Building a nanobody interface on an antibiotic biosynthesis monooxygenase

The target is an antibiotic biosynthesis monooxygenase from Sphingobacteriaceae, and the sequence shown may be one domain of it. The binder is a nanobody, a single antibody domain that reaches its target mainly through three loops, CDR1, CDR2 and CDR3. Every structure and every binding effect described here is computed, and none has been measured.

Target sequence: MMIRLVKMEFEEDKVALFSSIFEKVKPMILKMDGCVDVNLHQDIKNSNIFFTISHWENEAALNVYRDSELFIKTWKKVKPLFKNKAEAWSLSS

Starting nanobody sequence: DVQLVESGGGLVQPGGSLRLSCAASGDISGVYRVGWYRQAPGKQRELVATISPRGSLFYADSVKGRFTISRDNAKNTVYLQMNSLRPEDTAVYYCNADVETPYGIEPDYWGQGTLVTVSS

Folding the sequences together gives this model.
């Protein structure tokens, strides 16, 4: 099992839009083969900063998701909302 | 930075073929996914096809069986072979690179676009 961590910082006026996008796509991500869970976490001190933490059976399952239409279209909506470059890590568990 | 240059567009009759090229230059070490998008007049830009670094391919339903995306790694060039062209394929076609580097996830890079007109 692996952990995918993504840190994102949004323009203040884009926070609500991003939250809405995530709520809509979460159930669809959970249906991907090998997705164990995916959750959104907001920084307590800086509300513009979010983390998604997701668990995948293996890296191959994550890569199938990242090559999916769902991921491609979602990411095209989300990247323009960033205040700063996002960061991502694939971690062992 | 990544720079993308499209070529190969033009005027073609229905049923004809064109091959689009997208040549990438600059710091391409972080390029994750390259794709073709198109925008017809008065419509939103839509996804046509993508190729991932792993070689995974995606095609929109409207072009499956007619369009083929491919990559020549030696030339850092991605191609879109368009066969059996229809008037509804008329659009400006844009090359896109979705880039991830050790320093972060970059904004997308886009080419200037190449016009494809399918008309009798």
């Amino acid at each position: 099992m692996m952990i995918r961590l993504v840190k994102m910082e949004f323009e203040e006026d884009k926070v609500a839009l991003f939250s809405s996008i995530f709520e809509k796509v979460k159930p669809m991500i959970l249906k991907m083969d090998g997705c164990v869970d995916v959750n959104l976490h907001q920084d307590i001190k800086n509300s513009n900063i979010f983390f998604t933490i997701s668990h995948w059976e293996n890296e191959a399952a994550l890569n199938v998701y990242r090559d999916s239409e769902l991921f491609i279209k979602t990411w095209k909506k989300v990247k323009p909302l960033f205040k700063n470059k996002a960061e991502a890590w694939s971690l062992s568990s | 930075d990544v720079q993308l240059v499209e070529s190969g567009g033009g005027l073609v009759q229905p049923g004809g073929s064109l091959r689009l090229s997208c040549a990438a230059s600059g710091d391409i070490s972080g390029v994750y996914r390259v794709g073709w998008y198109r925008q017809a007049p008065g419509k939103q830009r839509e996804l046509v096809a993508t190729i991932s670094p792993r070689g995974s391919l995606f095609y929109a339903d409207s072009v499956k069986g007619r369009f083929t995306i491919s990559r020549d790694n030696a030339k850092n060039t991605v191609y879109l072979q368009m066969n059996s062209l229809r008037p509804e394929d008329t659009a400006v076609y844009y090359c896109n690179a979705d880039v991830e580097t050790p320093y972060g996830i970059e904004p997308d890079y886009w080419g200037q676009g190449t016009l494809v007109t399918v008309s009798s």

Residues are numbered sequentially along each chain as shown, so the nanobody numbers do not follow an antibody numbering scheme.

The site is mostly one helical face of the target, with a strand residue, Arg4, and a loop around Lys85 and Ala86 beside it. It is rich in positive charge: Arg4, Arg66, Lys76, Lys79 and Lys85 all lie within reach of the binder. Among them sit the acidic residue Asp67 and the greasy surfaces of Ile72 and Trp75.

The starting nanobody answers this pattern in kind. From CDR1, Arg33 forms a salt bridge with target Asp67, hydrogen-bonds to the backbone of Arg66 and packs against Ile72. From CDR2, Arg54 also pairs with Asp67, and Ser56 hydrogen-bonds to it. CDR3 brings acids to the basic residues: Asp98 pairs with Lys79, Glu100 with Arg4 and Arg66, Glu106 with Lys85, and Asp108 with Lys76 and Lys79. Between them, Ile105 packs on Trp75 and Ala86. Each step below is compared with the best design so far, which at the outset is this starting nanobody.

Step 1 is Ile105Thr, in CDR3. It comes out behind in the prediction, so Ile105 stays. In the starting design, Ile105 packs on target Trp75 and Ala86 and shares a backbone-to-backbone hydrogen bond with Ala86. Thr105 still packs on Trp75 but trades Ala86 for Lys79, and the hydrogen bond is gone. Nearby, the binder's Tyr103 picks up packing on Trp89. A likely reason for the loss is that threonine, smaller and more polar, offers less greasy surface to this patch.

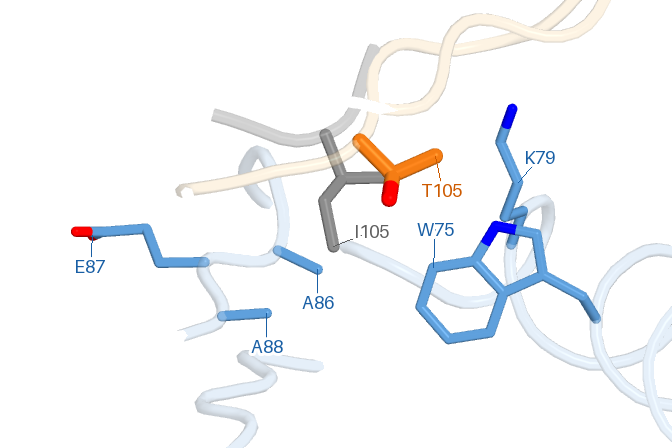
Ile105Thr, with the old side chain in gray, the new one in orange and target residues Trp75, Lys79, Ala86, Glu87 and Ala88 in blue. These views use one predicted model apiece and draw its polar contacts as dashes; the text goes by what most predictions agree on, which may be fewer bonds.

Step 2 makes a different change at the same place, Ile105Val. Predicted binding is greatly reduced, and the starting design is kept. Valine is greasy like isoleucine but slightly smaller, and the model no longer settles on a reliable placement for it. Lost bulk may contribute, but the contacts do not explain why so modest a change should cost more than threonine did.

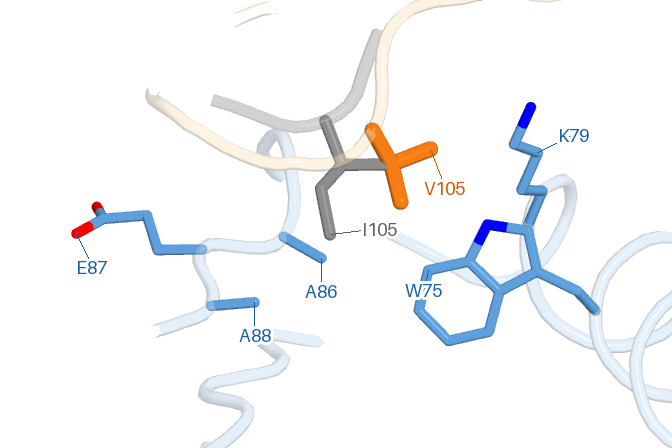
Ile105Val, shown with target residues Trp75, Lys79, Ala86, Glu87 and Ala88.

Step 3 combines three mutations: Arg54Lys in CDR2, with Asn96Phe and Asp98Asn in CDR3. Together they are predicted to impair binding severely, and none is kept. Before the change, Arg54 pairs with target Asp67 and packs on Asn63, Asn96 hydrogen-bonds to Lys76, and Asp98 pairs with Lys79. Afterwards, none of the new side chains is placed with confidence. Asp98Asn removes a negative charge that faced a lysine, which may well hurt, but the blame cannot be divided among the three.

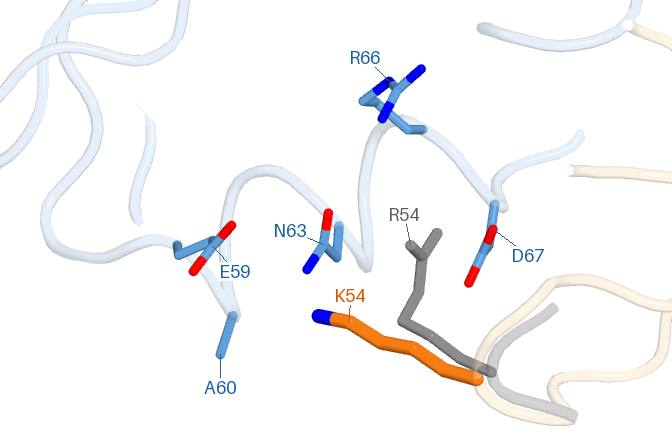
Arg54Lys, with the variant laid onto the earlier design's pose, near target residues Glu59, Ala60, Asn63, Arg66 and Asp67.

Step 4 is Asp98Glu, in CDR3. The predicted effect is positive and large, and the mutation is carried forward. The acid is retained but its side chain is longer, and its salt bridge moves from target Lys79 to Lys76. Elsewhere, the binder's Leu47 now packs on Lys73, and Arg54 no longer sits close to the like-charged Arg66. The extra length probably lets the negative charge settle better among the lysines.

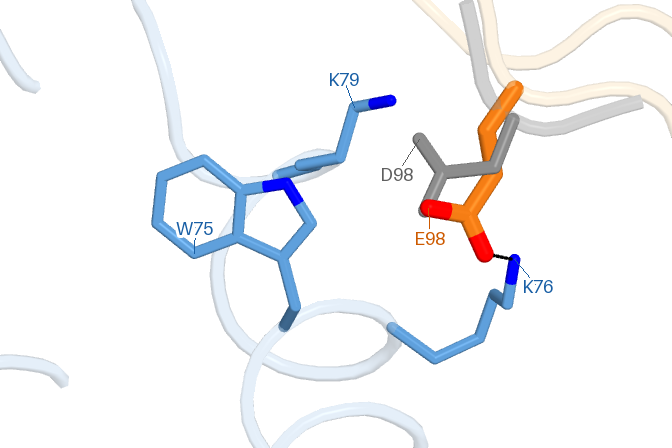
Asp98Glu, shown with target residues Trp75, Lys76 and Lys79.

Step 5 is Glu106Leu, further along CDR3. Predicted binding is essentially unchanged, so Glu106 remains. Here Glu106 makes a hydrogen bond to target Lys79 through its own backbone. Leu106 instead packs on Trp75, Ala86 and Ala88 and gains a backbone-to-backbone hydrogen bond with Ala86. The whole binder shifts as well: Arg33, Leu47 and Phe58 find new packing on Phe71, Lys76 and Ile72 respectively, while Arg33 loses its salt bridge with Asp67, and Tyr32 and Tyr37 lose hydrogen bonds to Arg66 and Lys76. The greasy gains and polar losses may roughly cancel.

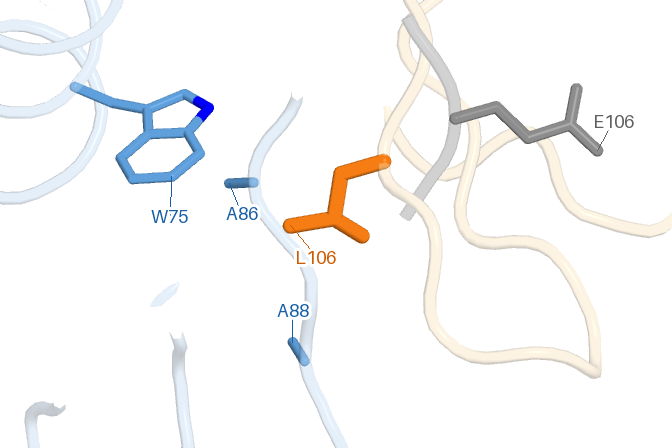
Glu106Leu, with the old binder laid onto the new pose, near target residues Trp75, Ala86 and Ala88.

Step 6 is Ser52Lys, in CDR2. It is expected to reduce affinity sharply, and Ser52 stays. This serine makes only slight contact with target Asp67, and the lysine that replaces it cannot be placed reliably. Opposite charge alone would favor lysine beside an aspartate, so the more plausible obstacle is size, with a long side chain standing where a small one was.

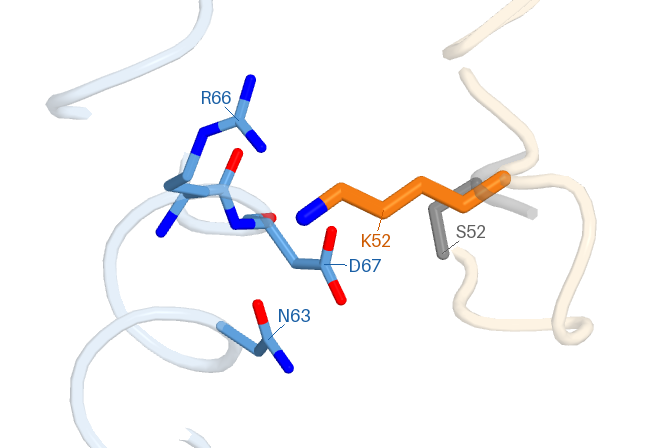
Ser52Lys, with the variant laid onto the earlier design's pose, near target residues Asn63, Arg66 and Asp67.

Step 7 is Arg33Asn, in CDR1. The prediction puts it far behind, and Arg33 is retained. Arg33 does several jobs at once: it pairs with target Asp67, hydrogen-bonds to the backbone of Arg66 and packs on Ile72. Asn33 has no dependable position in the model. Asparagine is shorter and uncharged, so it could not be expected to replace that salt bridge.

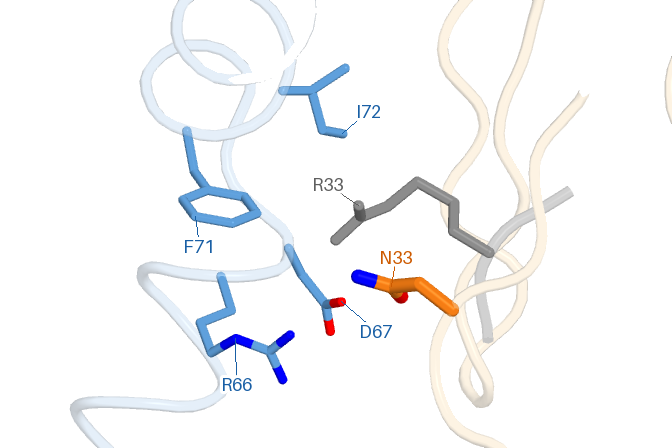
Arg33Asn, shown with target residues Arg66, Asp67, Phe71 and Ile72.

Step 8 is Pro107Leu, in CDR3. Predicted binding is improved, and Leu107 joins the best design so far. Pro107 had only a glancing contact with target Lys79, whereas Leu107 packs on Lys85. The binder also shifts in the way seen in step 5, with the same packing gained by Arg33, Leu47 and Phe58 and the same polar contacts lost by Tyr32, Arg33 and Tyr37. Leucine's larger greasy surface, lying along the carbon chain of Lys85, may help to pay for those losses.

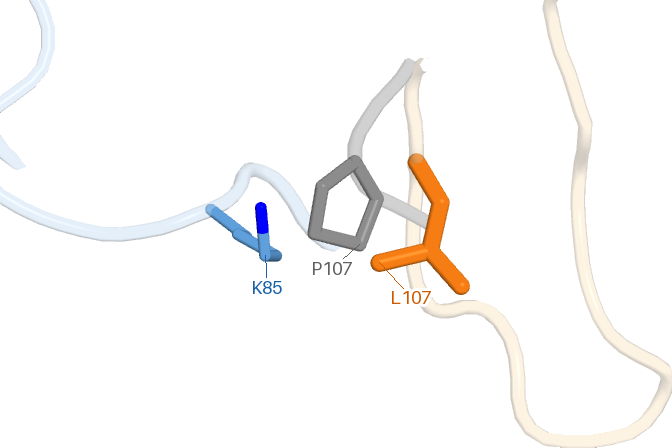
Pro107Leu, with the old binder laid onto the new pose, near target residue Lys85.

Step 9 is Glu106Leu again, now in the design that carries Leu107. This time it comes out ahead in the prediction, and it is kept. Glu106 had a salt bridge with target Arg4, packed on Trp75 and Ala86, and shared a backbone-to-backbone hydrogen bond with Ala86. Leu106 gives up the salt bridge, keeps the rest and adds packing on Ala88. Since the binder has already shifted, leucine's better match to this greasy patch probably no longer comes at the price seen in step 5.

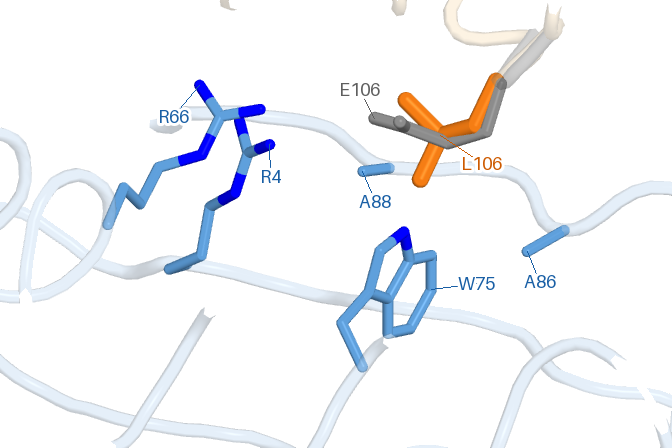
Glu106Leu, shown with target residues Arg4, Arg66, Trp75, Ala86 and Ala88.

Step 10 is Thr50Lys, at the edge of CDR2. It is predicted to impair binding badly, and Thr50 stays. Threonine makes only light contact with target Ile72, and the model gives the new lysine no trustworthy position. A long, charged side chain is probably a poor neighbor for a greasy isoleucine.

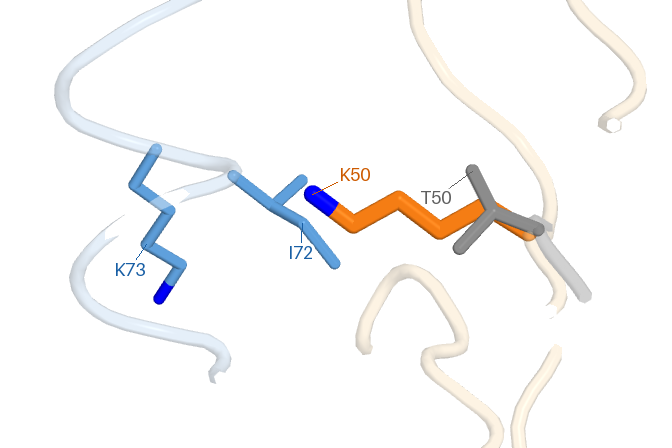
Thr50Lys, with the variant laid onto the earlier design's pose, near target residues Ile72 and Lys73.

Step 11 returns to Ile105Thr, in the current best design. Predicted binding barely moves, and Ile105 is retained. Since the binder shifted, this position packs on target Lys85 instead of Trp75 and Ala86, and Thr105 packs on Lys85 just as isoleucine does. Away from the tryptophan, greasy bulk here seems to matter less.

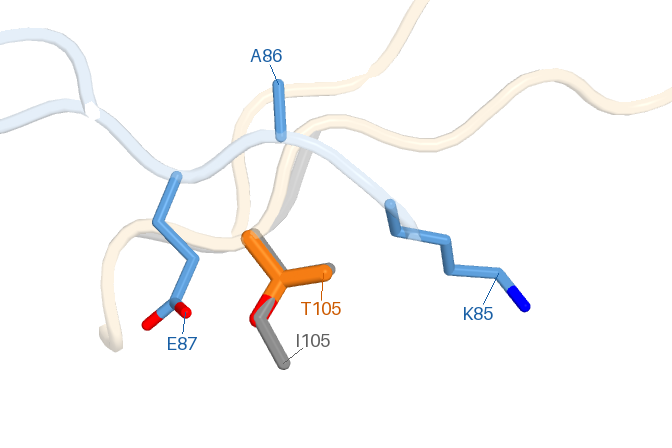
Ile105Thr, shown with target residues Lys85, Ala86 and Glu87.

Step 12 joins Ser56Asn in CDR2 with Glu100Asp and Leu107Pro in CDR3. The predicted effect is strongly negative, and all three are dropped. Asn56 still packs on target Asp67 but lacks serine's hydrogen bond to it. Asp100 keeps the salt bridge with Arg66 and loses the one with Arg4, while Pro107 still packs on Lys85. Around them, Arg33 loses its packing on Ile72, Ile105 moves from Lys85 to Glu87, and Asp108 gains a salt bridge with Lys85. Aspartate's shorter reach may explain the lost Arg4 contact, but the overall drop belongs to the set.

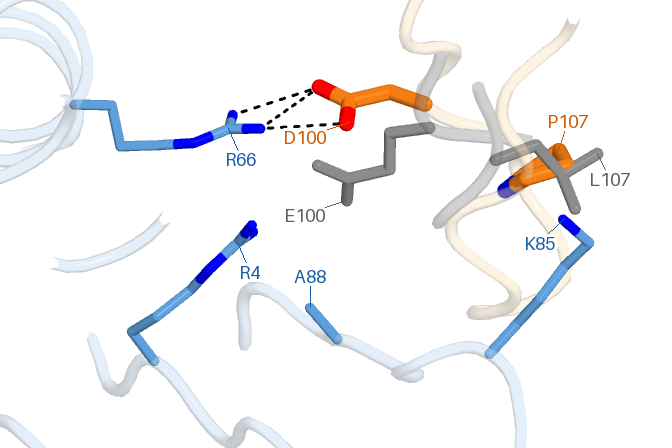
Glu100Asp and Leu107Pro, shown with target residues Arg4, Arg66, Lys85 and Ala88.

Step 13 brings together Pro53Ser in CDR2 and Glu100Arg and Ile105Thr in CDR3. Affinity is expected to fall steeply, and the best design so far stands. Pro53 had no lasting contact with the target, Glu100 paired with Arg4 and Arg66, and Ile105 packed on Lys85. None of the replacements is confidently placed. Ile105Thr made little difference alone, so suspicion falls more on Glu100Arg, which sets a positive charge against two arginines, though no separate test confirms it.

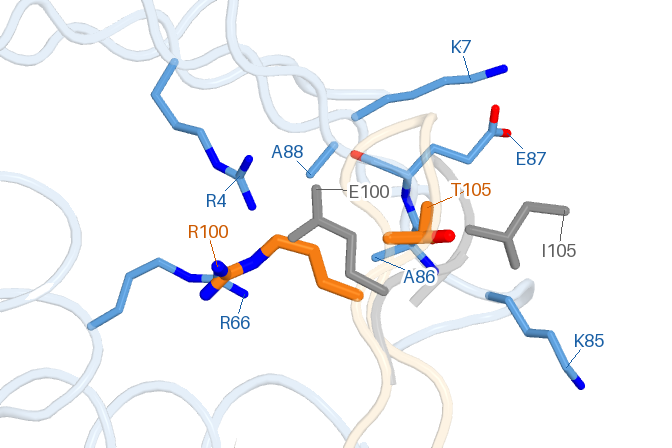
Glu100Arg and Ile105Thr, with the variant laid onto the earlier design's pose, near target residues Arg4, Lys7, Arg66, Lys85, Ala86, Glu87 and Ala88.

Step 14 is Arg54Gly, in CDR2. Predicted binding is greatly reduced, so Arg54 remains. The arginine packs on target Asn63 and forms a salt bridge with Asp67. Glycine, having no side chain to offer, keeps no lasting contact, and Arg33 also loses its packing on Ile72. The missing charge opposite Asp67 is the likeliest cause.

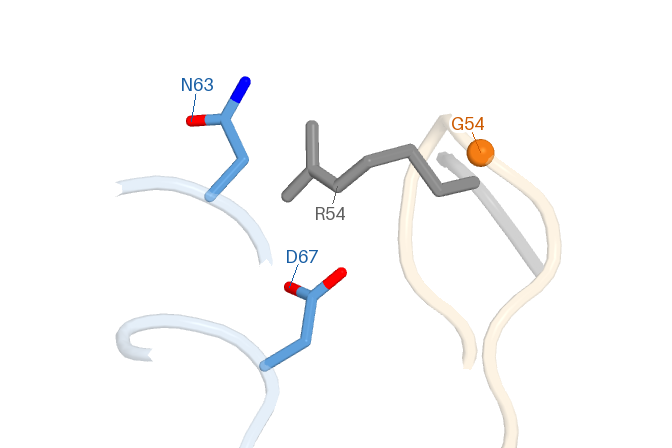
Arg54Gly, shown with target residues Asn63 and Asp67.

Step 15 groups Val34Tyr in CDR1, Ser56Ala in CDR2 and Tyr103Arg in CDR3. As a set they are predicted to improve binding, and all three are carried forward. Ala56 still packs on target Asp67 but gives up serine's hydrogen bond. Neither Tyr34 nor Arg103 holds a lasting contact, and Tyr103 had only brushed Trp89. Meanwhile, the binder's Tyr32 gains a hydrogen bond to Trp75, and Asp108 gains packing on Lys79. These neighboring gains may contribute, but the contacts do not show which mutation is responsible.

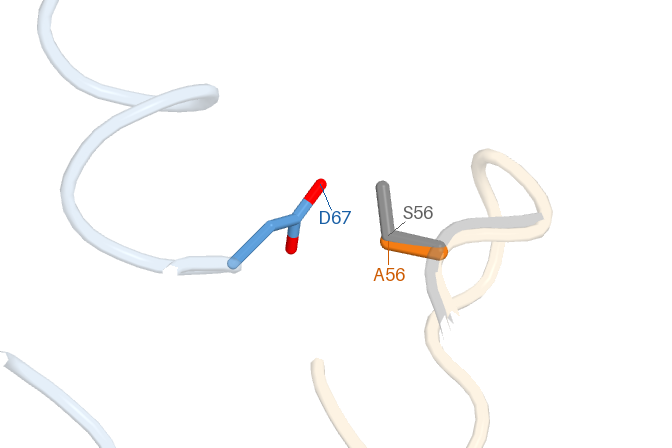
Ser56Ala, shown with target residue Asp67.

Step 16 combines Ser52Arg in CDR2 with Glu100Asp and Leu106Asn in CDR3. The set falls far behind in the prediction, and it is set aside. Beforehand, Ser52 hydrogen-bonds to target Asp67, Glu100 pairs with Arg4 and Arg66, and Leu106 packs on Trp75, Ala86 and Ala88. No new side chain has a reliable position. Polar asparagine is probably a poor substitute for leucine on that greasy patch, but its share of the loss is unknown.

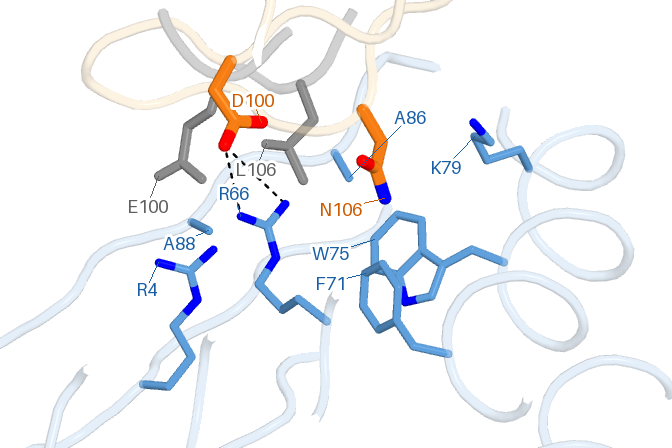
Leu106Asn and Glu100Asp, shown with target residues Arg4, Arg66, Phe71, Trp75, Lys79, Ala86 and Ala88.

Step 17 is Glu98Thr, in CDR3. It is predicted to impair binding severely, and Glu98 is kept. In the present pose, Glu98 forms a salt bridge with target Lys79 and a hydrogen bond to Trp75, while Thr98 cannot be placed with confidence. Threonine is shorter and has no negative charge to offer the lysine, which probably accounts for much of the loss.

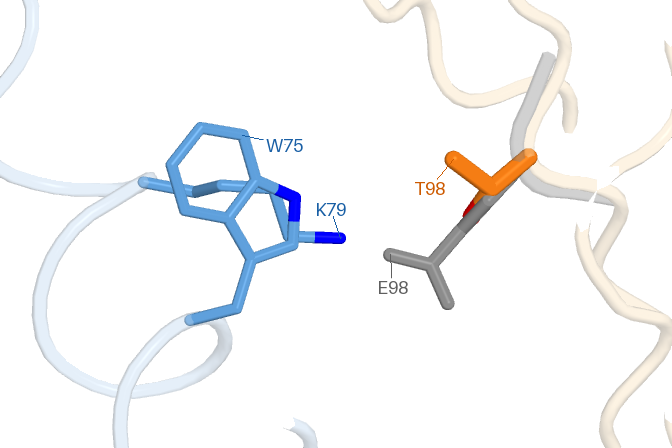
Glu98Thr, with the variant laid onto the earlier design's pose, near target residues Trp75 and Lys79.

The best design overall is therefore the one reached in step 15. It carries Val34Tyr, Ser56Ala, Asp98Glu, Tyr103Arg, Glu106Leu and Pro107Leu, and its predicted binding is far better than that of the starting nanobody.

Final nanobody sequence: DVQLVESGGGLVQPGGSLRLSCAASGDISGVYRYGWYRQAPGKQRELVATISPRGALFYADSVKGRFTISRDNAKNTVYLQMNSLRPEDTAVYYCNAEVETPRGILLDYWGQGTLVTVSS

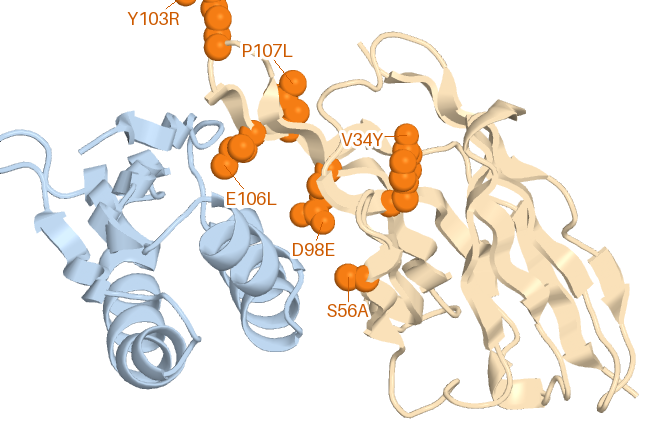
The whole final complex, with the target in pale blue, the binder in pale orange and the side chains that differ from the start as orange spheres.

What does this target want from a binder? The predictions favor matching its charges while covering the greasy surface between them. At position 98 they favor a long acid near Lys76 and Lys79: glutamate is predicted to be much better than aspartate, and threonine fails badly. Glu100, paired with Arg4 and Arg66, looks worth keeping, although aspartate and arginine were tried there only alongside other mutations.

Facing Asp67, the predictions favor arginine at positions 33 and 54. Asparagine at 33 and glycine at 54 are each costly alone, while lysine at 54 was seen only within a failing set. Positions 50 and 52 are best left small, since lysine is strongly disfavored at either. Alanine is tolerated at 56 within an improving set, so serine's hydrogen bond there does not seem essential.

At the Trp75, Ala86 and Ala88 patch, the predictions favor leucine at 106, but its benefit appears only once leucine is also at 107, where it packs on Lys85. Context matters at 105 too: threonine is unfavorable while that residue sits on Trp75 and nearly neutral after the binder shifts. The value of Tyr34 and Arg103 remains unresolved, because they arrived together with Ala56. Above all, the predictions advise against removing the acid at 98 or the arginines at 33 and 54, and against placing long, charged side chains where CDR2 has small ones.